# Shaping an antibody interface against a plasmid stabilization protein

The target is a plasmid stabilization protein from Mycobacteriaceae.

Target sequence: MALAFHPEAAQRWTSLCSSTQPYERAVREAVAAVLRRLDSDPQRHRVGAIQFTTTPTVWAQTVAVDEGADWVIIWTVDNATEIRILRIEPAPSL

Starting antibody Fv, numbered sequentially along each chain: VH: QITLKESGPTLVKPTQTLTLTCTVSGFSLTSYLVNWIRQPPGKALEWLGVILFDGSPLYNAAFMSRLTITKDNSKNQVVLTMNNMDPVDTATYYCARLYVSVLFFRLDYWGQGTLVTVSS VL: DIQMTQSPSSLSASVGDRVTITCKASQDISTQLAWYQQKPGKAPKLLIYDASKRYTGVPDRFSGSGYGTDFTFTISSLQPEDIATYFCQQTYSLRFTFGQGTKLEIK

Modelled complex:
């Protein structure tokens, strides 16, 4: 079972992994921890996530990063255990 | 079958502009990134740059003033342009596919490479 | 940029020997390191990624280990077909950098 990236999420992820700025490196590490969890244990993807009953259903997890906006990772589940990362982005304020 | 093939001139004169085309097959440029890497004879590999999914490039700082990388998703082509060539730019030029994984980046498929000689 | 320093630059060994090559990164790259084999006149071939994971079809005699800044590549029992240049690559930053290579010869 493998994680898949929607193109917009893949673009954001590659941008974070190419940055030399300390803030973006911290964001990268916080996001990586969530992605590692989803990759290693996809059956338990809901743990620590908020579910949205959209079409399709999506889950989100917010990560806190010191001295900056929180970030959010949004994913959906295909075929019960295939996780597709839809977005990786700064969390909206307010 | 996944393939990448570099094409373009094999001999250029100093100060000329080099244009190389990487033609890919068996995968989509909307799903994988293509990098340009060169290797001077007997020396280490040097990463030149990559074109990101949105068409924005990322260049090696040592070459960025002379490089342009573009792509055409519908033609399965990634194009390298390098201005003001010098004999020290003599190298084998490779294009390589980047697999973008959650936890790992890997250059899993490489073209055969093309030797470009810069000489009067 | 992240500099990769590889040693030795060349190595001569007999068939059946255990061969070890090291790679040092100028900063912590966690496990984000790959190893390649390159035979004369050919494109590089991926052997190891994420420090220790063998790529598809790579024989068990090839292995890698390491974390942080210090990485090791090992051939457990050298075979005649292993004559090549081997090099590491950091995969932590998309601004990829490579070791200078280790030329492996068989006595």
């Amino acid at each position: 079972m493998a994680l898949a990236f929607h193109p917009e999420a893949a673009q954001r992820w590659t941008s974070l992994c190419s940055s030399t700025q300390p803030y973006e490196r911290a964001v990268r590490e916080a996001v990586a921890a969530v992605l590692r969890r989803l990759d290693s244990d996809p059956q338990r993807h809901r743990v620590g996530a908020i579910q949205f009953t959209t079409t399709p259903t999506v889950w989100a997890q917010t990560v806190a990063v010191d001295e900056g906006a929180d970030w959010v990772i949004i994913w959906t589940v295909d075929n019960a255990t295939e996780i597709r990362i839809l977005r990786i982005e700064p969390a909206p304020s307010l | 079958q996944i393939t990448l093939k570099e094409s373009g001139p094999t001999l250029v004169k100093p100060t000329q502009t080099l244009t190389l085309t990487c033609t890919v097959s068996g995968f989509s440029l909307t799903s994988y990134l293509v990098n340009w890497i060169r290797q001077p004879p007997g020396k280490a590999l040097e990463w030149l740059g990559v074109i990101l999914f949105d068409g924005s490039p990322l260049y090696n700082a040592a070459f960025m003033s002379r490089l342009t990388i573009t792509k055409d998703n519908s033609k399965n082509q990634v194009v390298l342009t390098m201005n003001n060539m010098d004999p020290v730019d003599t190298a084998t030029y490779y294009c390589a596919r980047l697999y973008v994984s959650v936890l790992f980046f890997r250059l899993d498929y490489w073209g055969q490479g093309t030797l470009v000689t810069v000489s009067s | 940029d992240i500099q990769m320093t590889q040693s030795p630059s060349s190595l001569s060994a007999s068939v059946g020997d255990r061969v070890t090559i090291t790679c040092k990164a100028s900063q912590d790259i966690s496990t984000q390191l790959a190893w390649y084999q390159q035979k004369p006149g050919k494109a590089p071939k991926l052997l190891i990624y994420d420090a220790s994971k063998r790529y598809t079809g790579v024989p068990d005699r090839f292995s890698g280990s390491g974390y942080g800044t210090d990485f090791t590549f090992t051939i457990s029992s050298l075979q005649p077909e292993d004559i090549a240049t081997y090099f590491c690559q950091q995969t932590y930053s998309l601004r990829f950098t490579f070791g200078q290579g280790t030329k492996l010869e068989i006595k």

All structures and effects on binding here are computed, reflecting a prediction model's judgment of the interface rather than any measurement.

## Heavy-chain CDR-H2 and CDR-H1

Heavy-chain Phe53→Tyr, in CDR-H2, is predicted to bind better than the starting design. Either ring rests against Ala10 and Gln11 on a target helix, with a backbone hydrogen bond to Gln11. The added hydroxyl has no evident partner, but light-chain Arg95 gains a hydrogen bond to the backbone of target Ser18, so the benefit may be indirect. Tyr53 is carried forward.

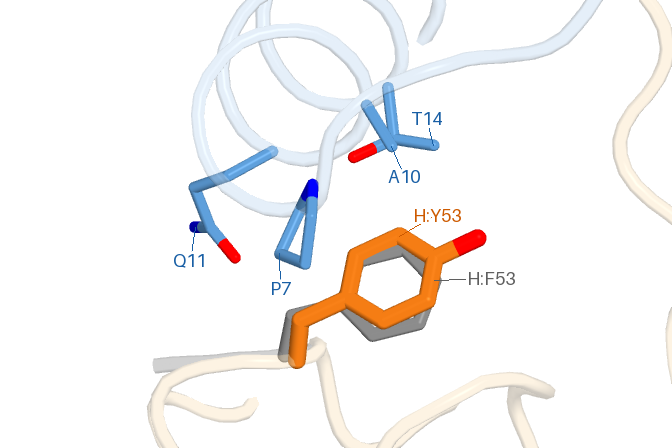
Heavy-chain Phe53→Tyr beside target Pro7, Ala10, Gln11 and Thr14, with the old side chain gray, the new one orange and target residues blue. Here and below, any dashes link polar atoms that lie close in one sampled model; the text goes by what most predictions agree on, which may be fewer bonds.

With heavy-chain Leu58→Val, in the same loop, the modelled interface improves greatly. Valine still meets target Ser18, and new packing appears elsewhere: heavy-chain Leu33 against target Thr14, heavy-chain Leu52 against target Ser15, and light-chain Arg95 against target Thr20. The shorter side chain may let the antibody settle closer to the helix. This variant becomes the best design so far.

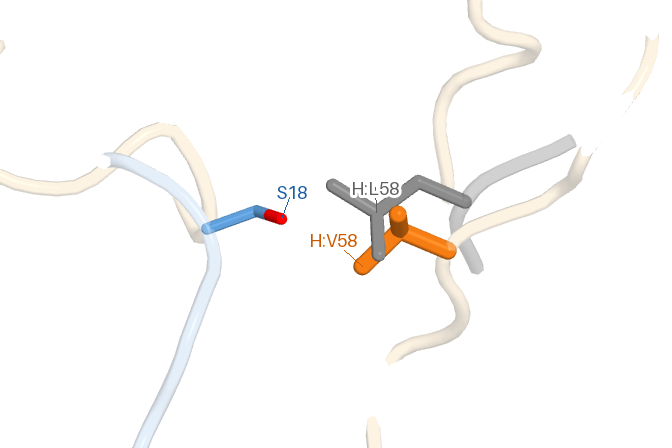
Heavy-chain Leu58→Val next to target Ser18.

Heavy-chain Leu33→Asn, in CDR-H1, is predicted to bind far worse. Leucine lies against target Thr14, whereas the asparagine variant cannot be placed on the target with confidence, leaving its contacts unknown. A polar amide is plausibly a poor replacement for that hydrophobic surface. Leucine stays.

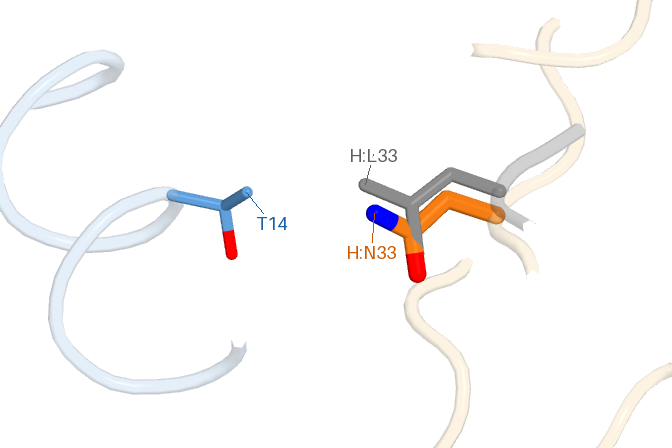
Heavy-chain Leu33→Asn near target Thr14, with the variant laid onto the earlier design's pose.

## Light-chain CDR-L1

Light-chain Leu33→Val leaves predicted binding about level with the best design so far. Neither residue makes consistent contact with the target. A backbone hydrogen bond appears from heavy-chain Val102 to target Trp13, but it brings no clear advantage, and the substitution is not kept.

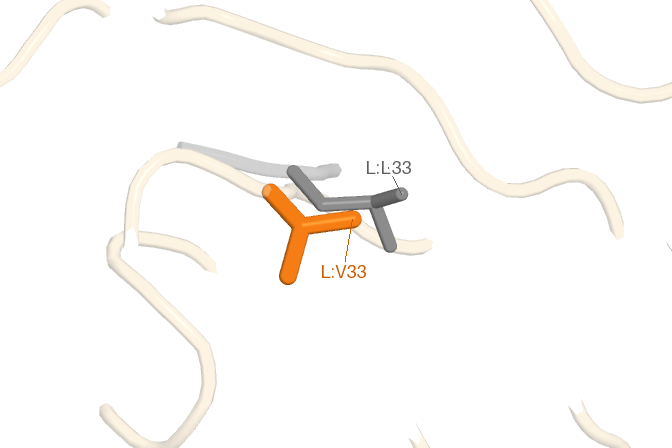
Light-chain Leu33→Val, with no target residue close enough to draw.

Light-chain Ser30→Asp makes little difference to the modelled interface's quality. Serine has no lasting target partner, while aspartate forms a salt bridge with target Arg36. The attraction may only just repay the cost of taking water away from both charges, as often happens at exposed sites. Serine is retained.

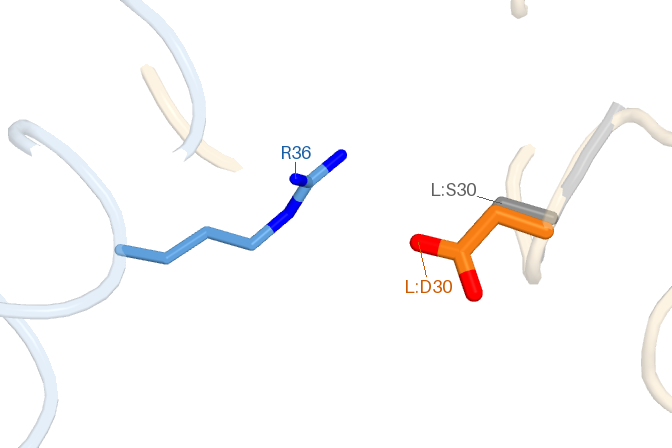
Light-chain Ser30→Asp beside target Arg36.

Light-chain Ser30→Thr is predicted to be harmless, with no real gain. Threonine keeps a hydroxyl and adds a methyl group, but it only grazes target Arg36, probably burying too little surface to matter. The variant is set aside.

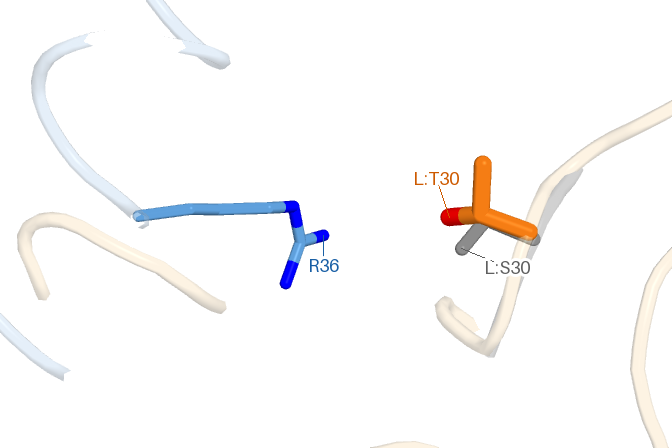
Light-chain Ser30→Thr beside target Arg36.

With light-chain Ser30→Gly, predicted binding again holds steady. Glycine, like serine, has no stable hold on the target. Since even removing the side chain is tolerated, this position seems to contribute little, and it remains serine.

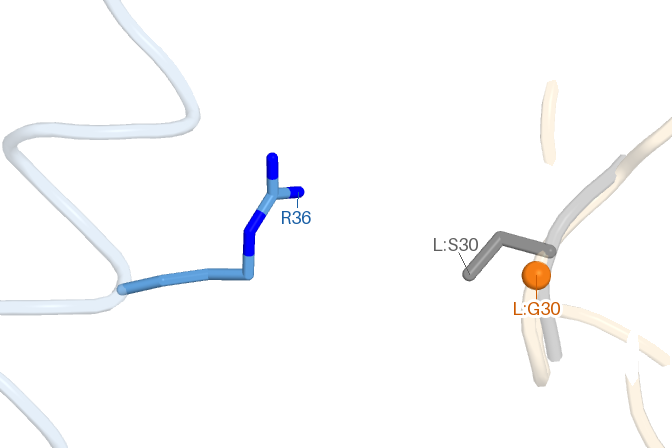
Light-chain Ser30→Gly beside target Arg36.

## Heavy-chain CDR-H3 and light-chain CDR-L3

Heavy-chain Ser101→Phe, in CDR-H3, makes the modelled interface deteriorate sharply. Serine brushes target Phe5 and Trp13, while phenylalanine skims the target strand at Leu3, Ala4 and Phe5. Packing is lost between heavy-chain Leu52 and target Ser15, and between heavy-chain Leu103 and target Asp39. The bulky ring appears to shift the antibody without finding a firm seat of its own, so serine stays.

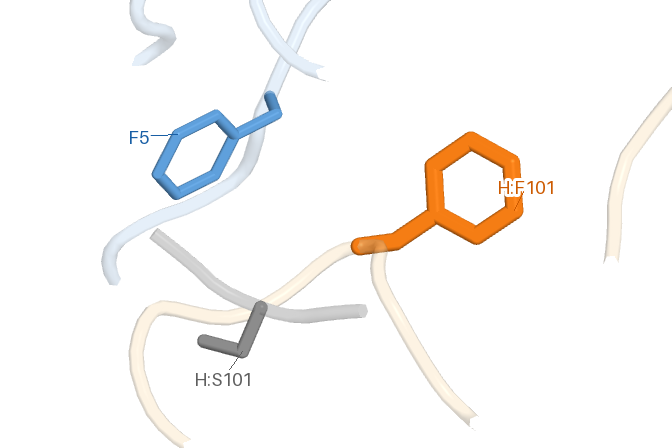
Heavy-chain Ser101→Phe near target Phe5, with the old binder laid onto the new pose.

Further along that loop, heavy-chain Phe105→Tyr is predicted to be very harmful. Both rings press against target Cys17. Heavy-chain Val102 gains a backbone hydrogen bond to target Trp13, while heavy-chain Leu52 parts from target Ser15. These changes do not readily explain so large a drop, though burying an unpaired hydroxyl is one possible cost. The variant is dropped.

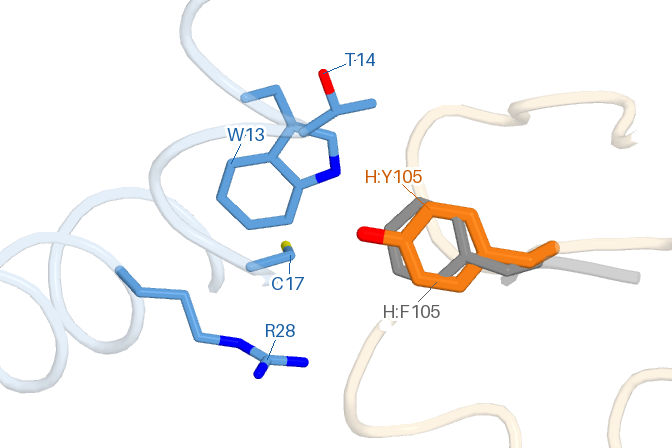
Heavy-chain Phe105→Tyr among target Trp13, Thr14, Cys17 and Arg28.

Light-chain Arg95→Asn, in CDR-L3, is predicted to bind much worse. Arginine hydrogen-bonds to the backbone of target Ser18 and leans on Thr20 in the adjoining target loop. With asparagine, no reliable arrangement of the complex emerges. The shorter, neutral side chain probably cannot reach the same partners, and arginine is kept.

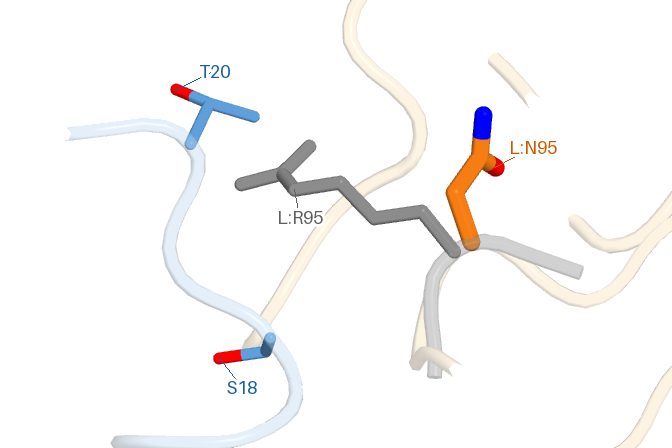
Light-chain Arg95→Asn near target Ser18 and Thr20.

Back in CDR-H3, heavy-chain Val102→Pro is predicted to be helpful. Valine nestles against target Leu3, Phe5 and Leu35. Proline keeps these contacts and adds target Ala4, although heavy-chain Leu103 loses its packing against target Arg36. The compact ring may fit this hydrophobic patch more closely, or steady the loop by restricting its backbone. Pro102 joins the best design so far.

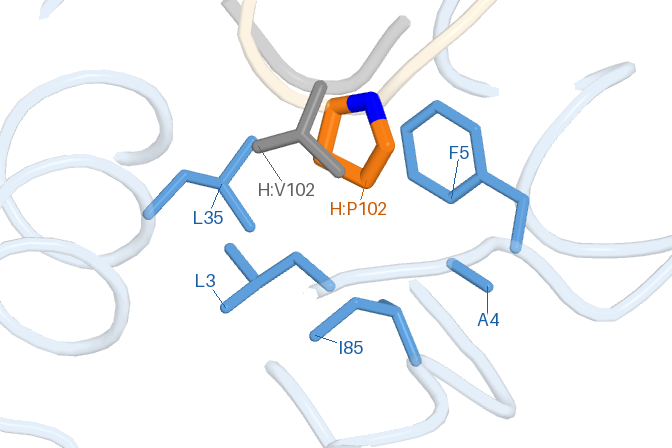
Heavy-chain Val102→Pro among target Leu3, Ala4, Phe5, Leu35 and Ile85.

On this background, heavy-chain Phe105→Met is predicted to bind about equally well. Phenylalanine now lies against target Trp13 and Cys17, whereas methionine holds no persistent contact. Heavy-chain Leu103 picks up target Leu35, and heavy-chain Leu52 loses target Ser15. The ring's contacts thus seem dispensable when a flexible, nonpolar side chain takes its place. With no gain, phenylalanine stays.

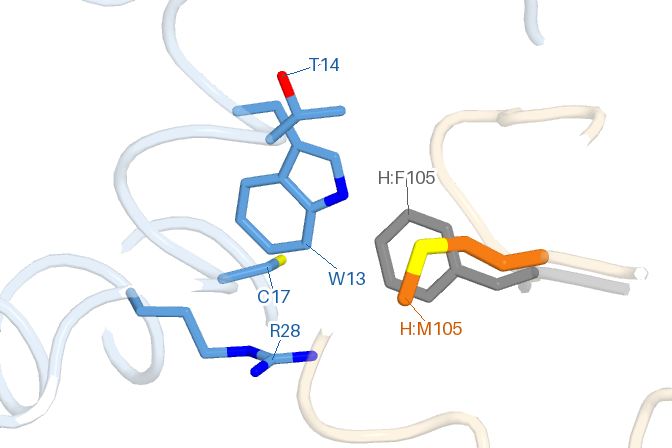
Heavy-chain Phe105→Met with target Trp13, Thr14, Cys17 and Arg28.

With heavy-chain Phe105→Pro, the modelled interface deteriorates severely. The ring's packing against target Trp13 and Cys17 disappears, though heavy-chain Pro102 gains a backbone hydrogen bond to Trp13 and heavy-chain Leu103 meets target Leu35 and Arg36. Methionine gives up the same ring contacts harmlessly, so the likelier problem is proline's constrained backbone or missing amide hydrogen. The substitution is discarded.

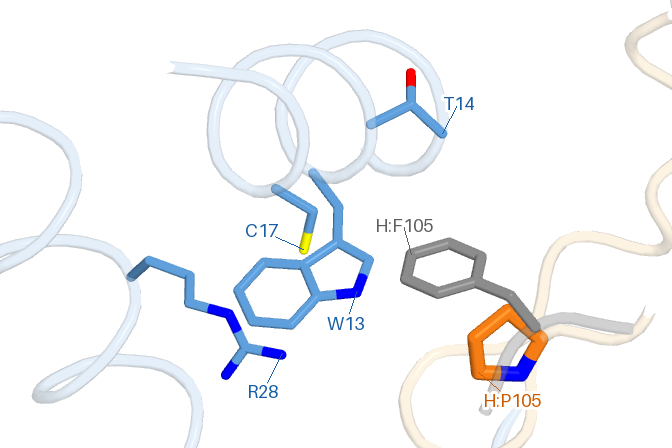
Heavy-chain Phe105→Pro with target Trp13, Thr14, Cys17 and Arg28.

## Polar positions in CDR-L1 and CDR-H2

Light-chain Gln27→Tyr is predicted to be neutral. Both side chains make only glancing contact with target Arg25, suggesting that this position is too peripheral for an aromatic ring to stack usefully on the arginine. Glutamine remains.

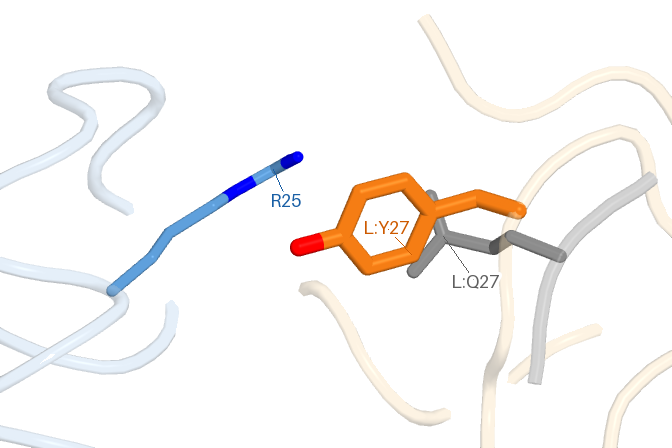
Light-chain Gln27→Tyr near target Arg25.

Heavy-chain Asp54→Lys reverses a charge and leaves predicted binding essentially unchanged. Lysine preserves the packing and backbone hydrogen bond to target Gln11, but trades aspartate's side-chain hydrogen bond there for a salt bridge with target Glu8. Heavy-chain Leu52 also loses contact with target Ser15. The gains and losses may cancel, and aspartate is retained.

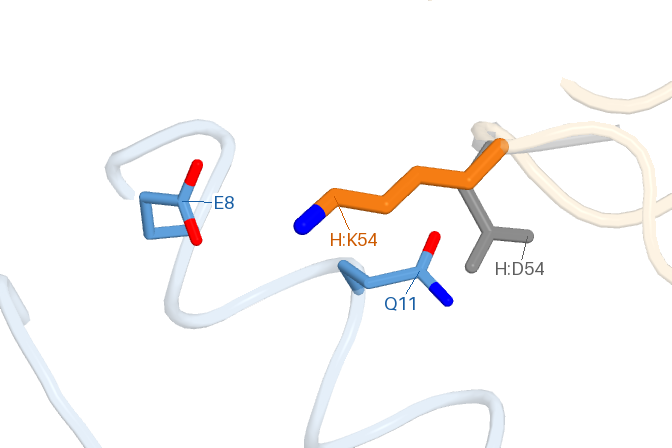
Heavy-chain Asp54→Lys beside target Glu8 and Gln11.

## The whole interface

The best design overall carries heavy-chain Phe53→Tyr/Leu58→Val/Val102→Pro with an unchanged light chain. Its interface is confidently modelled, and it is predicted to bind far better than the starting design.

Final sequence: VH: QITLKESGPTLVKPTQTLTLTCTVSGFSLTSYLVNWIRQPPGKALEWLGVILYDGSPVYNAAFMSRLTITKDNSKNQVVLTMNNMDPVDTATYYCARLYVSPLFFRLDYWGQGTLVTVSS VL: DIQMTQSPSSLSASVGDRVTITCKASQDISTQLAWYQQKPGKAPKLLIYDASKRYTGVPDRFSGSGYGTDFTFTISSLQPEDIATYFCQQTYSLRFTFGQGTKLEIK

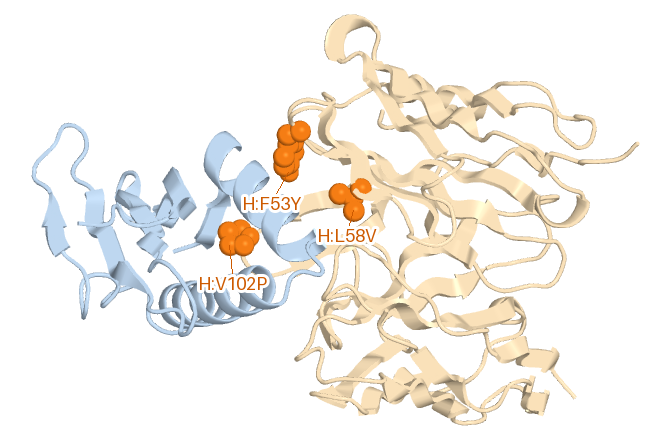
The final complex, with the target pale blue, the binder pale orange and the side chains that differ from the start as orange spheres.

Along the target helix from Ala10 to Ser18, the predictions favor close, mostly nonpolar packing. On the heavy chain, that means leucine at 33, tyrosine over phenylalanine at 53, and valine over leucine at 58. Position 54 accepts either aspartate or lysine against target Gln11.

Where that helix ends, the long reach of light-chain Arg95 is favored. Nearby, light-chain Leu94 forms a backbone-to-backbone hydrogen bond with target Cys17, and light-chain Tyr92 engages target Arg28 and Glu29, although no variant tests either position.

For the target's hydrophobic patch at Leu3, Ala4, Phe5 and Leu35, the predictions prefer proline at heavy-chain 102, with a small residue at 101. Heavy-chain Val100 and Leu103 add neighboring packing, and position 105 suits nonpolar phenylalanine or methionine.

The predictions argue against asparagine at heavy-chain 33 or light-chain 95, a bulky ring at heavy-chain 101, and tyrosine or proline at heavy-chain 105. The CDR-L1 substitutions and new salt bridges offer no clear computed benefit. Across these variants, the modelled interface rewards a snug fit more than extra charge pairs.